# Nanobody substitutions against a PIN domain-containing protein

The target is a PIN domain-containing protein from Candidatus Gottesmanbacteria.

Target sequence: MALYVLDSFALLAFLQKESGSGRVNDLLEKARKKQATVLFSEISLGEVYYILIRALGLEEANVMLAHILALPMTMTPVVRDSVLMAAQYKARGAISYADCFVVALAVAEHATVVTGDREFTAFEKDVDILWIDAP

Starting nanobody, numbered sequentially along its chain: QVQLVESGGGLVQAGGSLRLSCAASGSILSSYLMGWYRQAPGKQRDFLAVILDVGSGLYADSVKGRFTISRDNAKNTAYLQMNSLKVEDTAVYYCAAIDILDDISRYWGQGTQVTVSS

The predicted pose of the binder on its target:
């Protein structure tokens, strides 16, 4: 069974239904059928949440959060080992700390990162990446 | 960049129905998070509804159960079906295309007036 980690960008793209969101939808359908496992870091959940608050307001973001938590994803809690691994990736360069948690989770779980955020090209030697859009 | 044009506003009696349309050009509407807002005189622009996916939406409490947002991707158009209209619904109605992927950007239509008479 294949393991995937969505970043915040991939989930936001799915919610917005833009080009490439079809790949996220296909993965979520496979996860619903237990044909794949889709992981999502709680750091990424927090990032999606604050973006939705800014876009819609708190009450509406909470309703959307309920929809997100009902998706066939496995929420991954933040533990010390993941924090320290993410910090090691953060020390390597100018990428967001949140993205470093995605990479750390993907490395630890031997999972493929699912993203459209080109910042992840910095990690192509560390993790497999499934791009949700064509270059 | 996306350009949005609202239509379908007008005068309607309380309890009546109206369907607003938001035609998009310059870009594909399904590339954005689509929403409807309104602004009554002297008030701030209020959120009404946003599309979550085809046939689904998130609504402000004041319109939940009375308004339905939808999108027809073949026509590059979004809709707001407004039922059981109240005098308090009188406002200029705006559609918005919202990009939430990098920075939050909102592209607005010109607005369409809805007037609900008692």
């Amino acid at each position: 069974m294949a393991l995937y980690v969505l970043d915040s960008f991939a989930l936001l793209a799915f919610l917005q239904k833009e080009s490439g969101s079809g790949r996220v939808n296909d993965l979520l359908e496979k996860a619903r059928k237990k044909q794949a496992t889709v992981l999502f870091s709680e750091i990424s959940l927090g990032e999606v949440y604050y973006i939705l608050i800014r876009a819609l307001g708190l009450e509406e973001a909470n309703v959307m959060l309920a929809h997100i938590l009902a998706l066939p994803m496995t929420m991954t809690p933040v533990v010390r080992d993941s924090v320290l691994m993410a910090a090691q990736y953060k020390a390597r360069g100018a990428i967001s700390y949140a993205d470093c948690f995605v990479v750390a989770l993907a490395v630890a779980e031997h999972a493929t990162v699912v993203t459209g955020d080109r910042e992840f090209t910095a990690f192509e030697k560390d993790v497999d990446i499934l791009w949700i859009d064509a270059p | 960049q996306v350009q949005l044009v609202e239509s379908g506003g007008g005068l309607v009696q309380a309890g009546g129905s109206l369907r607003l349309s938001c035609a998009a050009s310059g870009s594909i509407l399904s590339s954005y998070l689509m929403g409807w807002y309104r602004q009554a005189p002297g008030k701030q622009r209020d959120f009404l509804a946003v599309i979550l996916d085809v046939g689904s939406g998130l609504y402000a409490d004041s319109v939940k159960g009375r308004f339905t947002i939808s999108r027809d991707n073949a026509k590059n158009t979004a809709y707001l079906q407004m039922n059981s209209l109240k005098v308090e619904d009188t406002a200029v109605y705006y559609c918005a295309a919202i990009d939430i992927l990098d920075d939050i950007s909102r592209y607005w239509g010109q607005g369409t007036q809805v007037t609900v008479s008692s």

Every structure and binding outcome here is predicted, and none has been measured.

## Aspartate 99 to arginine

Problem: Is binding impaired by changing the binder's aspartate 99 to arginine?

Solution: Not at all; predicted binding is greatly enhanced. In CDR3, Asp99 only grazes target Gln16, whereas Arg99 packs against it and forms a salt bridge with Glu18. Framework Tyr37 also gains a hydrogen bond to target Glu60, so the benefit may extend beyond the charge pairing. This mutant becomes the reference, the best design so far.

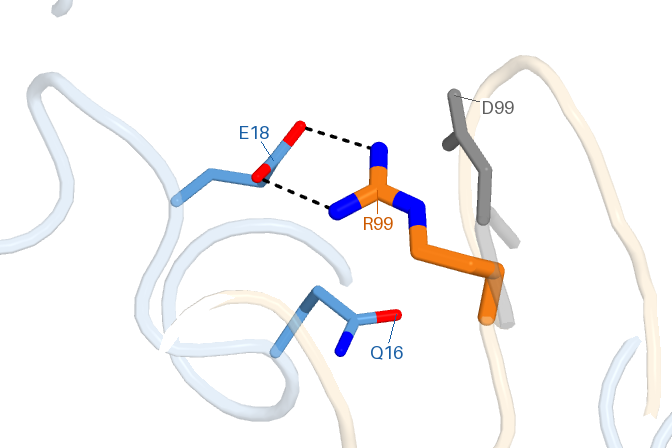
Aspartate 99 to arginine near target Gln16 and Glu18, with the old side chain gray, the new one orange and target residues blue. The close-ups each come from a single predicted structure, whose polar contacts are dashed; the description keeps to bonds found in a majority of the models.

## Serine 56 to valine

Problem: How does the serine 56 to valine mutant compare with the reference in affinity?

Solution: It matches the reference closely in the prediction. Ser56 in CDR2 has no stable contact, and valine reaches target His67, apparently to little effect. Serine stays.

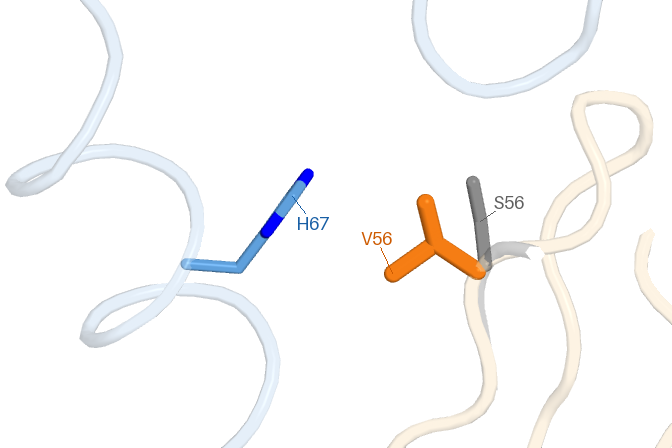
Serine 56 to valine near target His67.

## Leucine 33 to asparagine

Problem: Could leucine 33 to asparagine cost the binder some of its grip?

Solution: Yes, the predicted grip loosens sharply, so leucine stays. Leu33 in CDR1 lightly touches target Leu15, Gln16 and Met64. Asparagine hydrogen-bonds to the Leu15 backbone and packs against Gln16, but binder Leu58, Arg99 and Ile100 each lose packing. A polar group probably suits this partly greasy spot poorly.

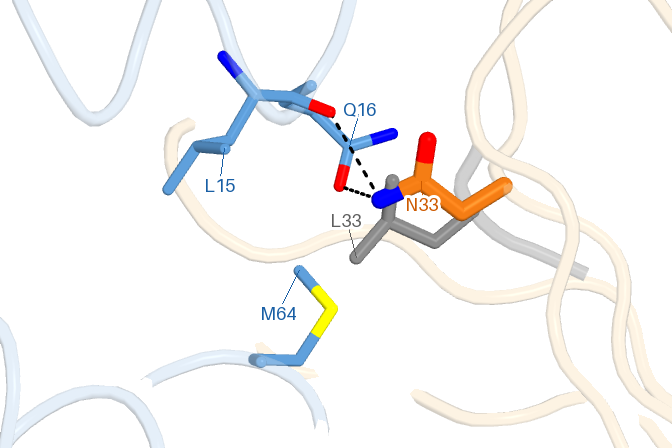
Leucine 33 to asparagine near target Leu15, Gln16 and Met64.

## Serine 31 to methionine and leucine 33 to isoleucine

Problem: Rate serine 31 to methionine with leucine 33 to isoleucine: helps, hurts, or neutral?

Solution: Neutral, as computed, and neither is kept. Met31 in CDR1 lacks serine's backbone hydrogen bond to target Gln16, while Ile33 retains leucine's light contacts. The pair's tolerance suggests that this bond is dispensable and that position 33 accepts another hydrophobic residue.

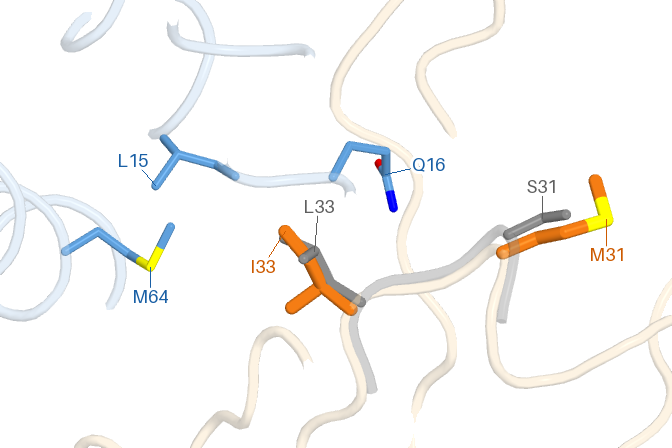
Serine 31 to methionine and leucine 33 to isoleucine near target Leu15, Gln16 and Met64.

## Isoleucine 100 to leucine

Problem: Is binding impaired by isoleucine 100 to leucine?

Solution: Yes, predicted binding is severely impaired, so isoleucine stays. Both CDR3 residues pack against target Leu12 and Leu52 and make a backbone hydrogen bond to Gln16, but leucine loses the Gln16 packing. Since they are isomers, shape probably matters here.

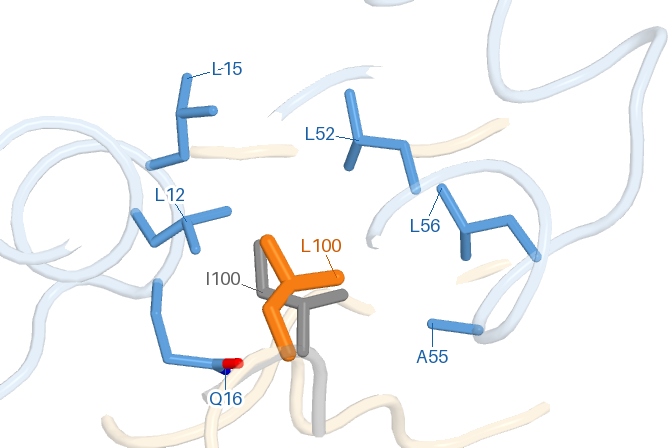
Isoleucine 100 to leucine among target Leu12, Leu15, Gln16, Leu52, Ala55 and Leu56.

## Tyrosine 59 to tryptophan and arginine 99 to lysine

Problem: How does combining tyrosine 59 to tryptophan with arginine 99 to lysine affect affinity?

Solution: The modelled mutant falls far short of the reference and is dropped. Either ring at CDR2 position 59 merely brushes target Val63. The shorter lysine stays positive but loses the Gln16 packing and Glu18 salt bridge. That loss is a plausible cause, though the substitutions cannot be separated.

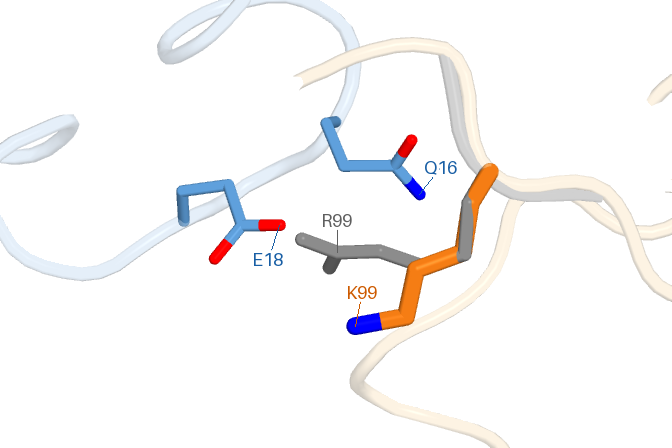
Arginine 99 to lysine near target Gln16 and Glu18.

## Arginine 99 to glutamine

Problem: Could arginine 99 to glutamine weaken the binder's grip?

Solution: Yes, the computed grip loosens, so arginine stays. Glutamine still packs against target Gln16 but, being uncharged, cannot form the Glu18 salt bridge, which seems useful in this reference.

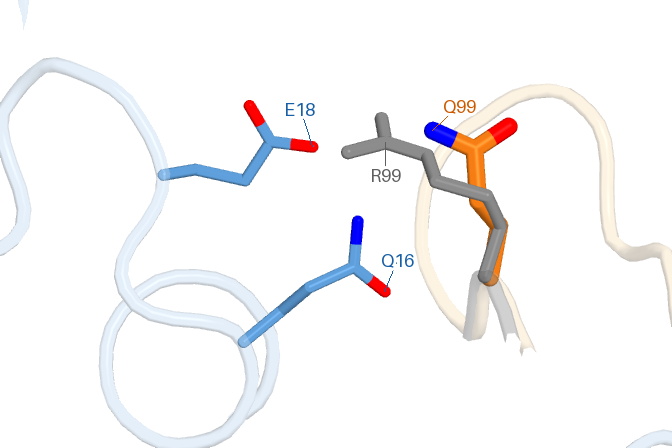
Arginine 99 to glutamine near target Gln16 and Glu18.

## Aspartate 53 to glycine

Problem: Rate aspartate 53 to glycine: helps, hurts, or neutral?

Solution: It helps in the prediction. Asp53 in CDR2 rests against target Lys17, whereas glycine forms a backbone-to-backbone hydrogen bond with Leu15. Binder Leu33 now packs against Met64, and binder Val54 against Phe14. Removing the side chain probably lets the loop settle closer. This mutant becomes the reference.

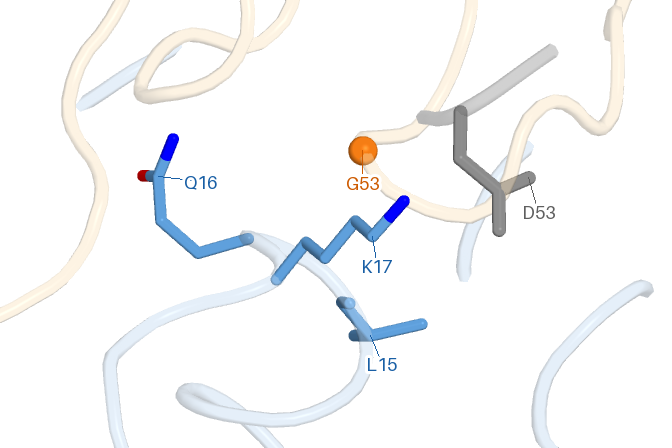
Aspartate 53 to glycine near target Leu15, Gln16 and Lys17.

## Isoleucine 100 to leucine, with Gly53

Problem: Is binding impaired by isoleucine 100 to leucine in this reference?

Solution: Yes, it is predicted to be impaired, and isoleucine stays. Leucine now retains packing against target Leu12, Gln16 and Leu52, plus the backbone hydrogen bond, so contacts do not explain the decline. Isoleucine's branching near the backbone may fit better.

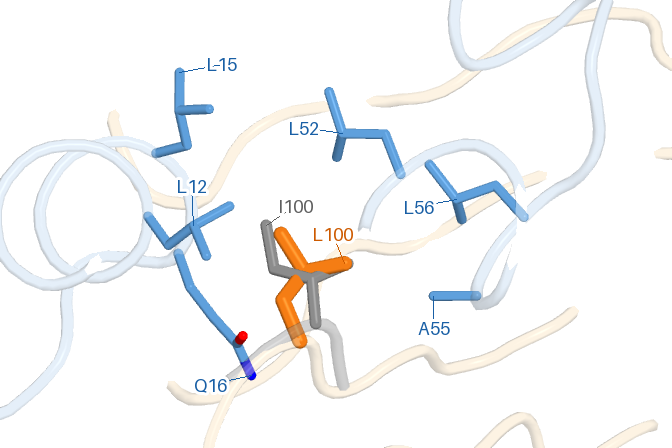
Isoleucine 100 to leucine among target Leu12, Leu15, Gln16, Leu52, Ala55 and Leu56.

## Isoleucine 98 to valine

Problem: How does the isoleucine 98 to valine mutant compare in affinity?

Solution: Its predicted affinity is close to the reference's. Ile98 in CDR3 packs against target Leu56, and valine against both Ala55 and Leu56. A smaller branched side chain seems sufficient, but the reference is unchanged.

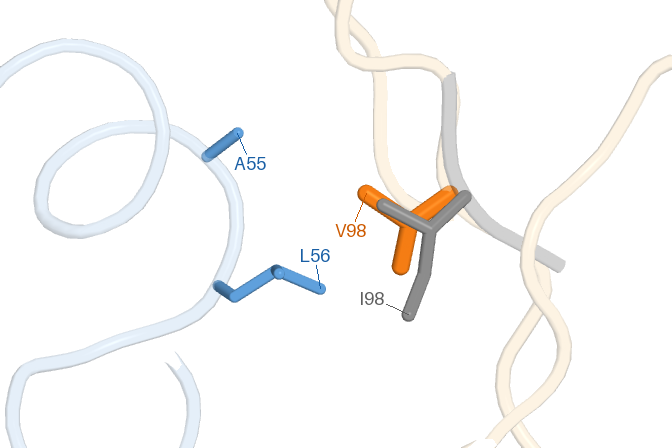
Isoleucine 98 to valine near target Ala55 and Leu56.

## Arginine 99 to aspartate

Problem: Could returning arginine 99 to aspartate cost some grip?

Solution: No, the modelled grip stays about as before. The salt bridge to target Glu18 disappears, but aspartate hydrogen-bonds to Gln16, and Glu18 finds new partners in the binder's Ser30 backbone and framework Asn73. These may compensate, making arginine less important with Gly53 present. The reference keeps Arg99.

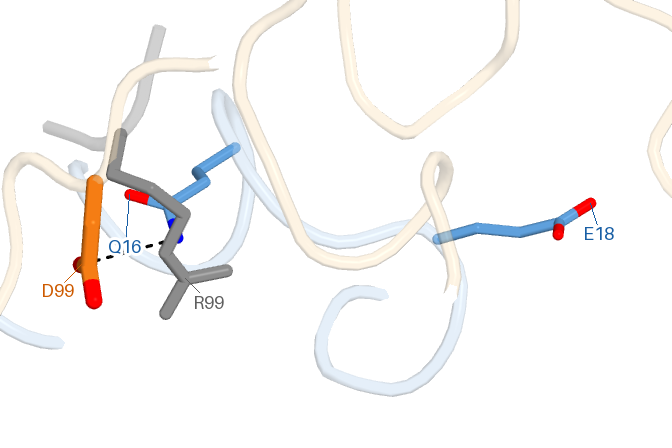
Arginine 99 to aspartate near target Gln16 and Glu18.

## Leucine 52 to alanine

Problem: Rate the binder's leucine 52 to alanine: helps, hurts, or neutral?

Solution: It hurts predicted binding, so leucine stays. This CDR2 leucine packs against target Met64 and His67, whereas alanine only skims Leu15 and Lys17. Packing against Met64 by binder Leu33, and against Phe14 by binder Val54, also goes. Hydrophobic bulk here probably anchors the loop.

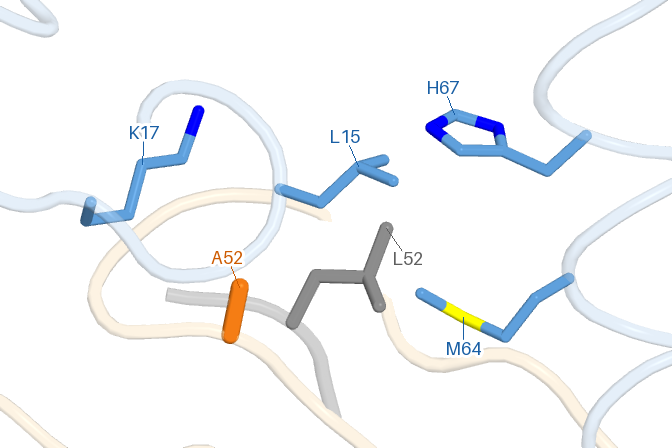
Leucine 52 to alanine near target Leu15, Lys17, Met64 and His67.

## Valine 54 to asparagine and isoleucine 98 to threonine

Problem: Is binding impaired by valine 54 to asparagine with isoleucine 98 to threonine?

Solution: No, predicted binding is enhanced, and this mutant becomes the reference. Asn54 in CDR2 keeps valine's packing against target Phe14, while Thr98 adds Ala55 to the Leu56 contact. Binder Arg99 loses its salt bridge, but Ser30 and Asn73 hydrogen-bond to target Glu18, and binder Leu101 gains a backbone hydrogen bond to Gln16. These bonds may explain the gain, which cannot be assigned to either substitution alone.

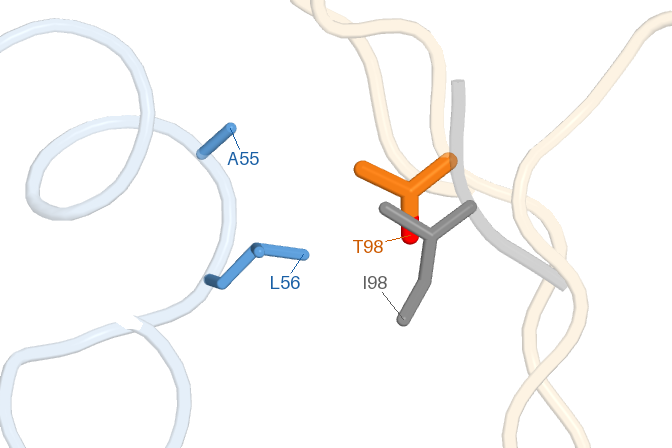
Isoleucine 98 to threonine near target Ala55 and Leu56.

## Serine 56 to valine, with Gly53, Asn54 and Thr98

Problem: How does serine 56 to valine compare with this reference in affinity?

Solution: The two are computed to be about level, so serine stays. Serine has no lasting contact, and valine only grazes target His67. Binder Arg99 regains its Glu18 salt bridge while Ser30 and Ser31 lose backbone hydrogen bonds, perhaps an even trade.

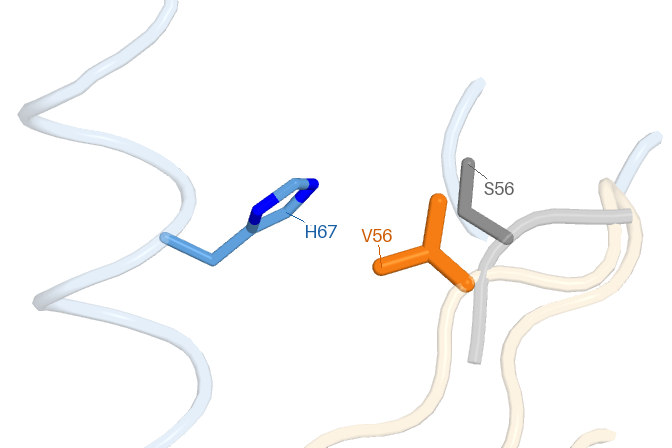
Serine 56 to valine near target His67.

## Leucine 33 to glutamate and leucine 101 to asparagine

Problem: Could leucine 33 to glutamate with leucine 101 to asparagine cost some grip?

Solution: Yes, the predicted grip loosens greatly, and both leucines stay. Glu33 gives up packing against target Gln16, Leu56 and Met64 and brings a negative charge near Glu60. In CDR3, Asn101 abandons target Phe9, Leu12 and Ala13 and the Gln16 hydrogen bond. Charge repulsion and lost hydrophobic packing could both contribute, in unknown shares.

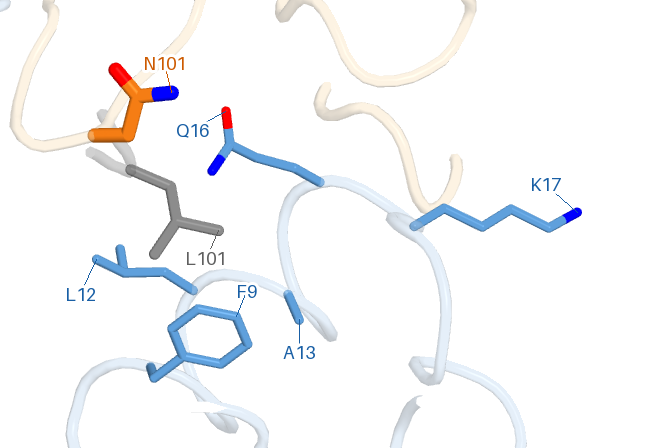
Leucine 101 to asparagine near target Phe9, Leu12, Ala13, Gln16 and Lys17.

## Aspartate 103 to glycine

Problem: Rate aspartate 103 to glycine: helps, hurts, or neutral?

Solution: Neutral in the prediction, probably because neither residue at this CDR3 position contacts the target consistently. Aspartate stays.

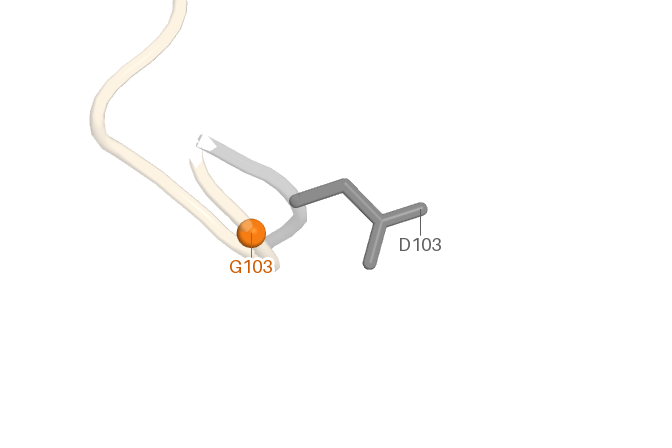
Aspartate 103 to glycine, with no target residue close enough to draw.

## The best design and what the target favors

The best design carries aspartate 53 to glycine, valine 54 to asparagine, isoleucine 98 to threonine and aspartate 99 to arginine. It is predicted to bind far better than the starting nanobody, with a confidently modelled interface.

Final sequence: QVQLVESGGGLVQAGGSLRLSCAASGSILSSYLMGWYRQAPGKQRDFLAVILGNGSGLYADSVKGRFTISRDNAKNTAYLQMNSLKVEDTAVYYCAATRILDDISRYWGQGTQVTVSS

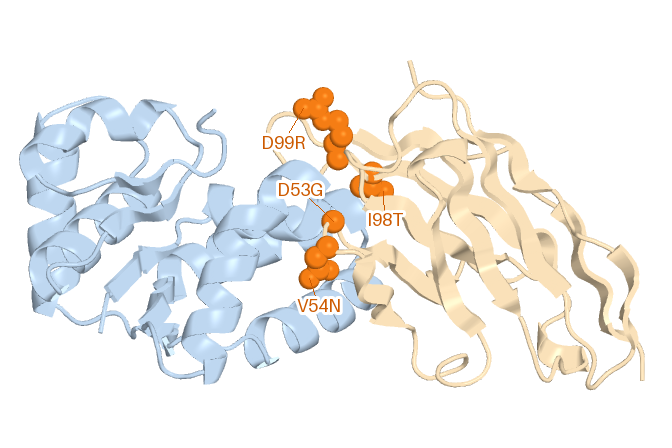
The final complex, with the target pale blue, the binder pale orange and side chains that differ from the start as orange spheres.

The predictions favor hydrophobic side chains against the target's helices: isoleucine at binder position 100 against Leu12 and Leu52, a bulky leucine at 52 against Met64 and His67, and leucine or isoleucine at 33. Binder Leu101, covering target Phe9, Leu12 and Ala13, probably belongs with them.

They also favor glycine at binder position 53, hydrogen-bonding to the target's Leu15 backbone, and Asn54 together with Thr98. Target Gln16 and Glu18 appear to want polar partners, though Arg99 matters only in some backgrounds, and framework Tyr37 and CDR3 Arg106 engage target Glu60. The substitutions tried at binder positions 56 and 103 change little.

The predictions argue against leucine at binder position 100, alanine at 52 and polar residues at 33, and, less certainly, against asparagine at 101.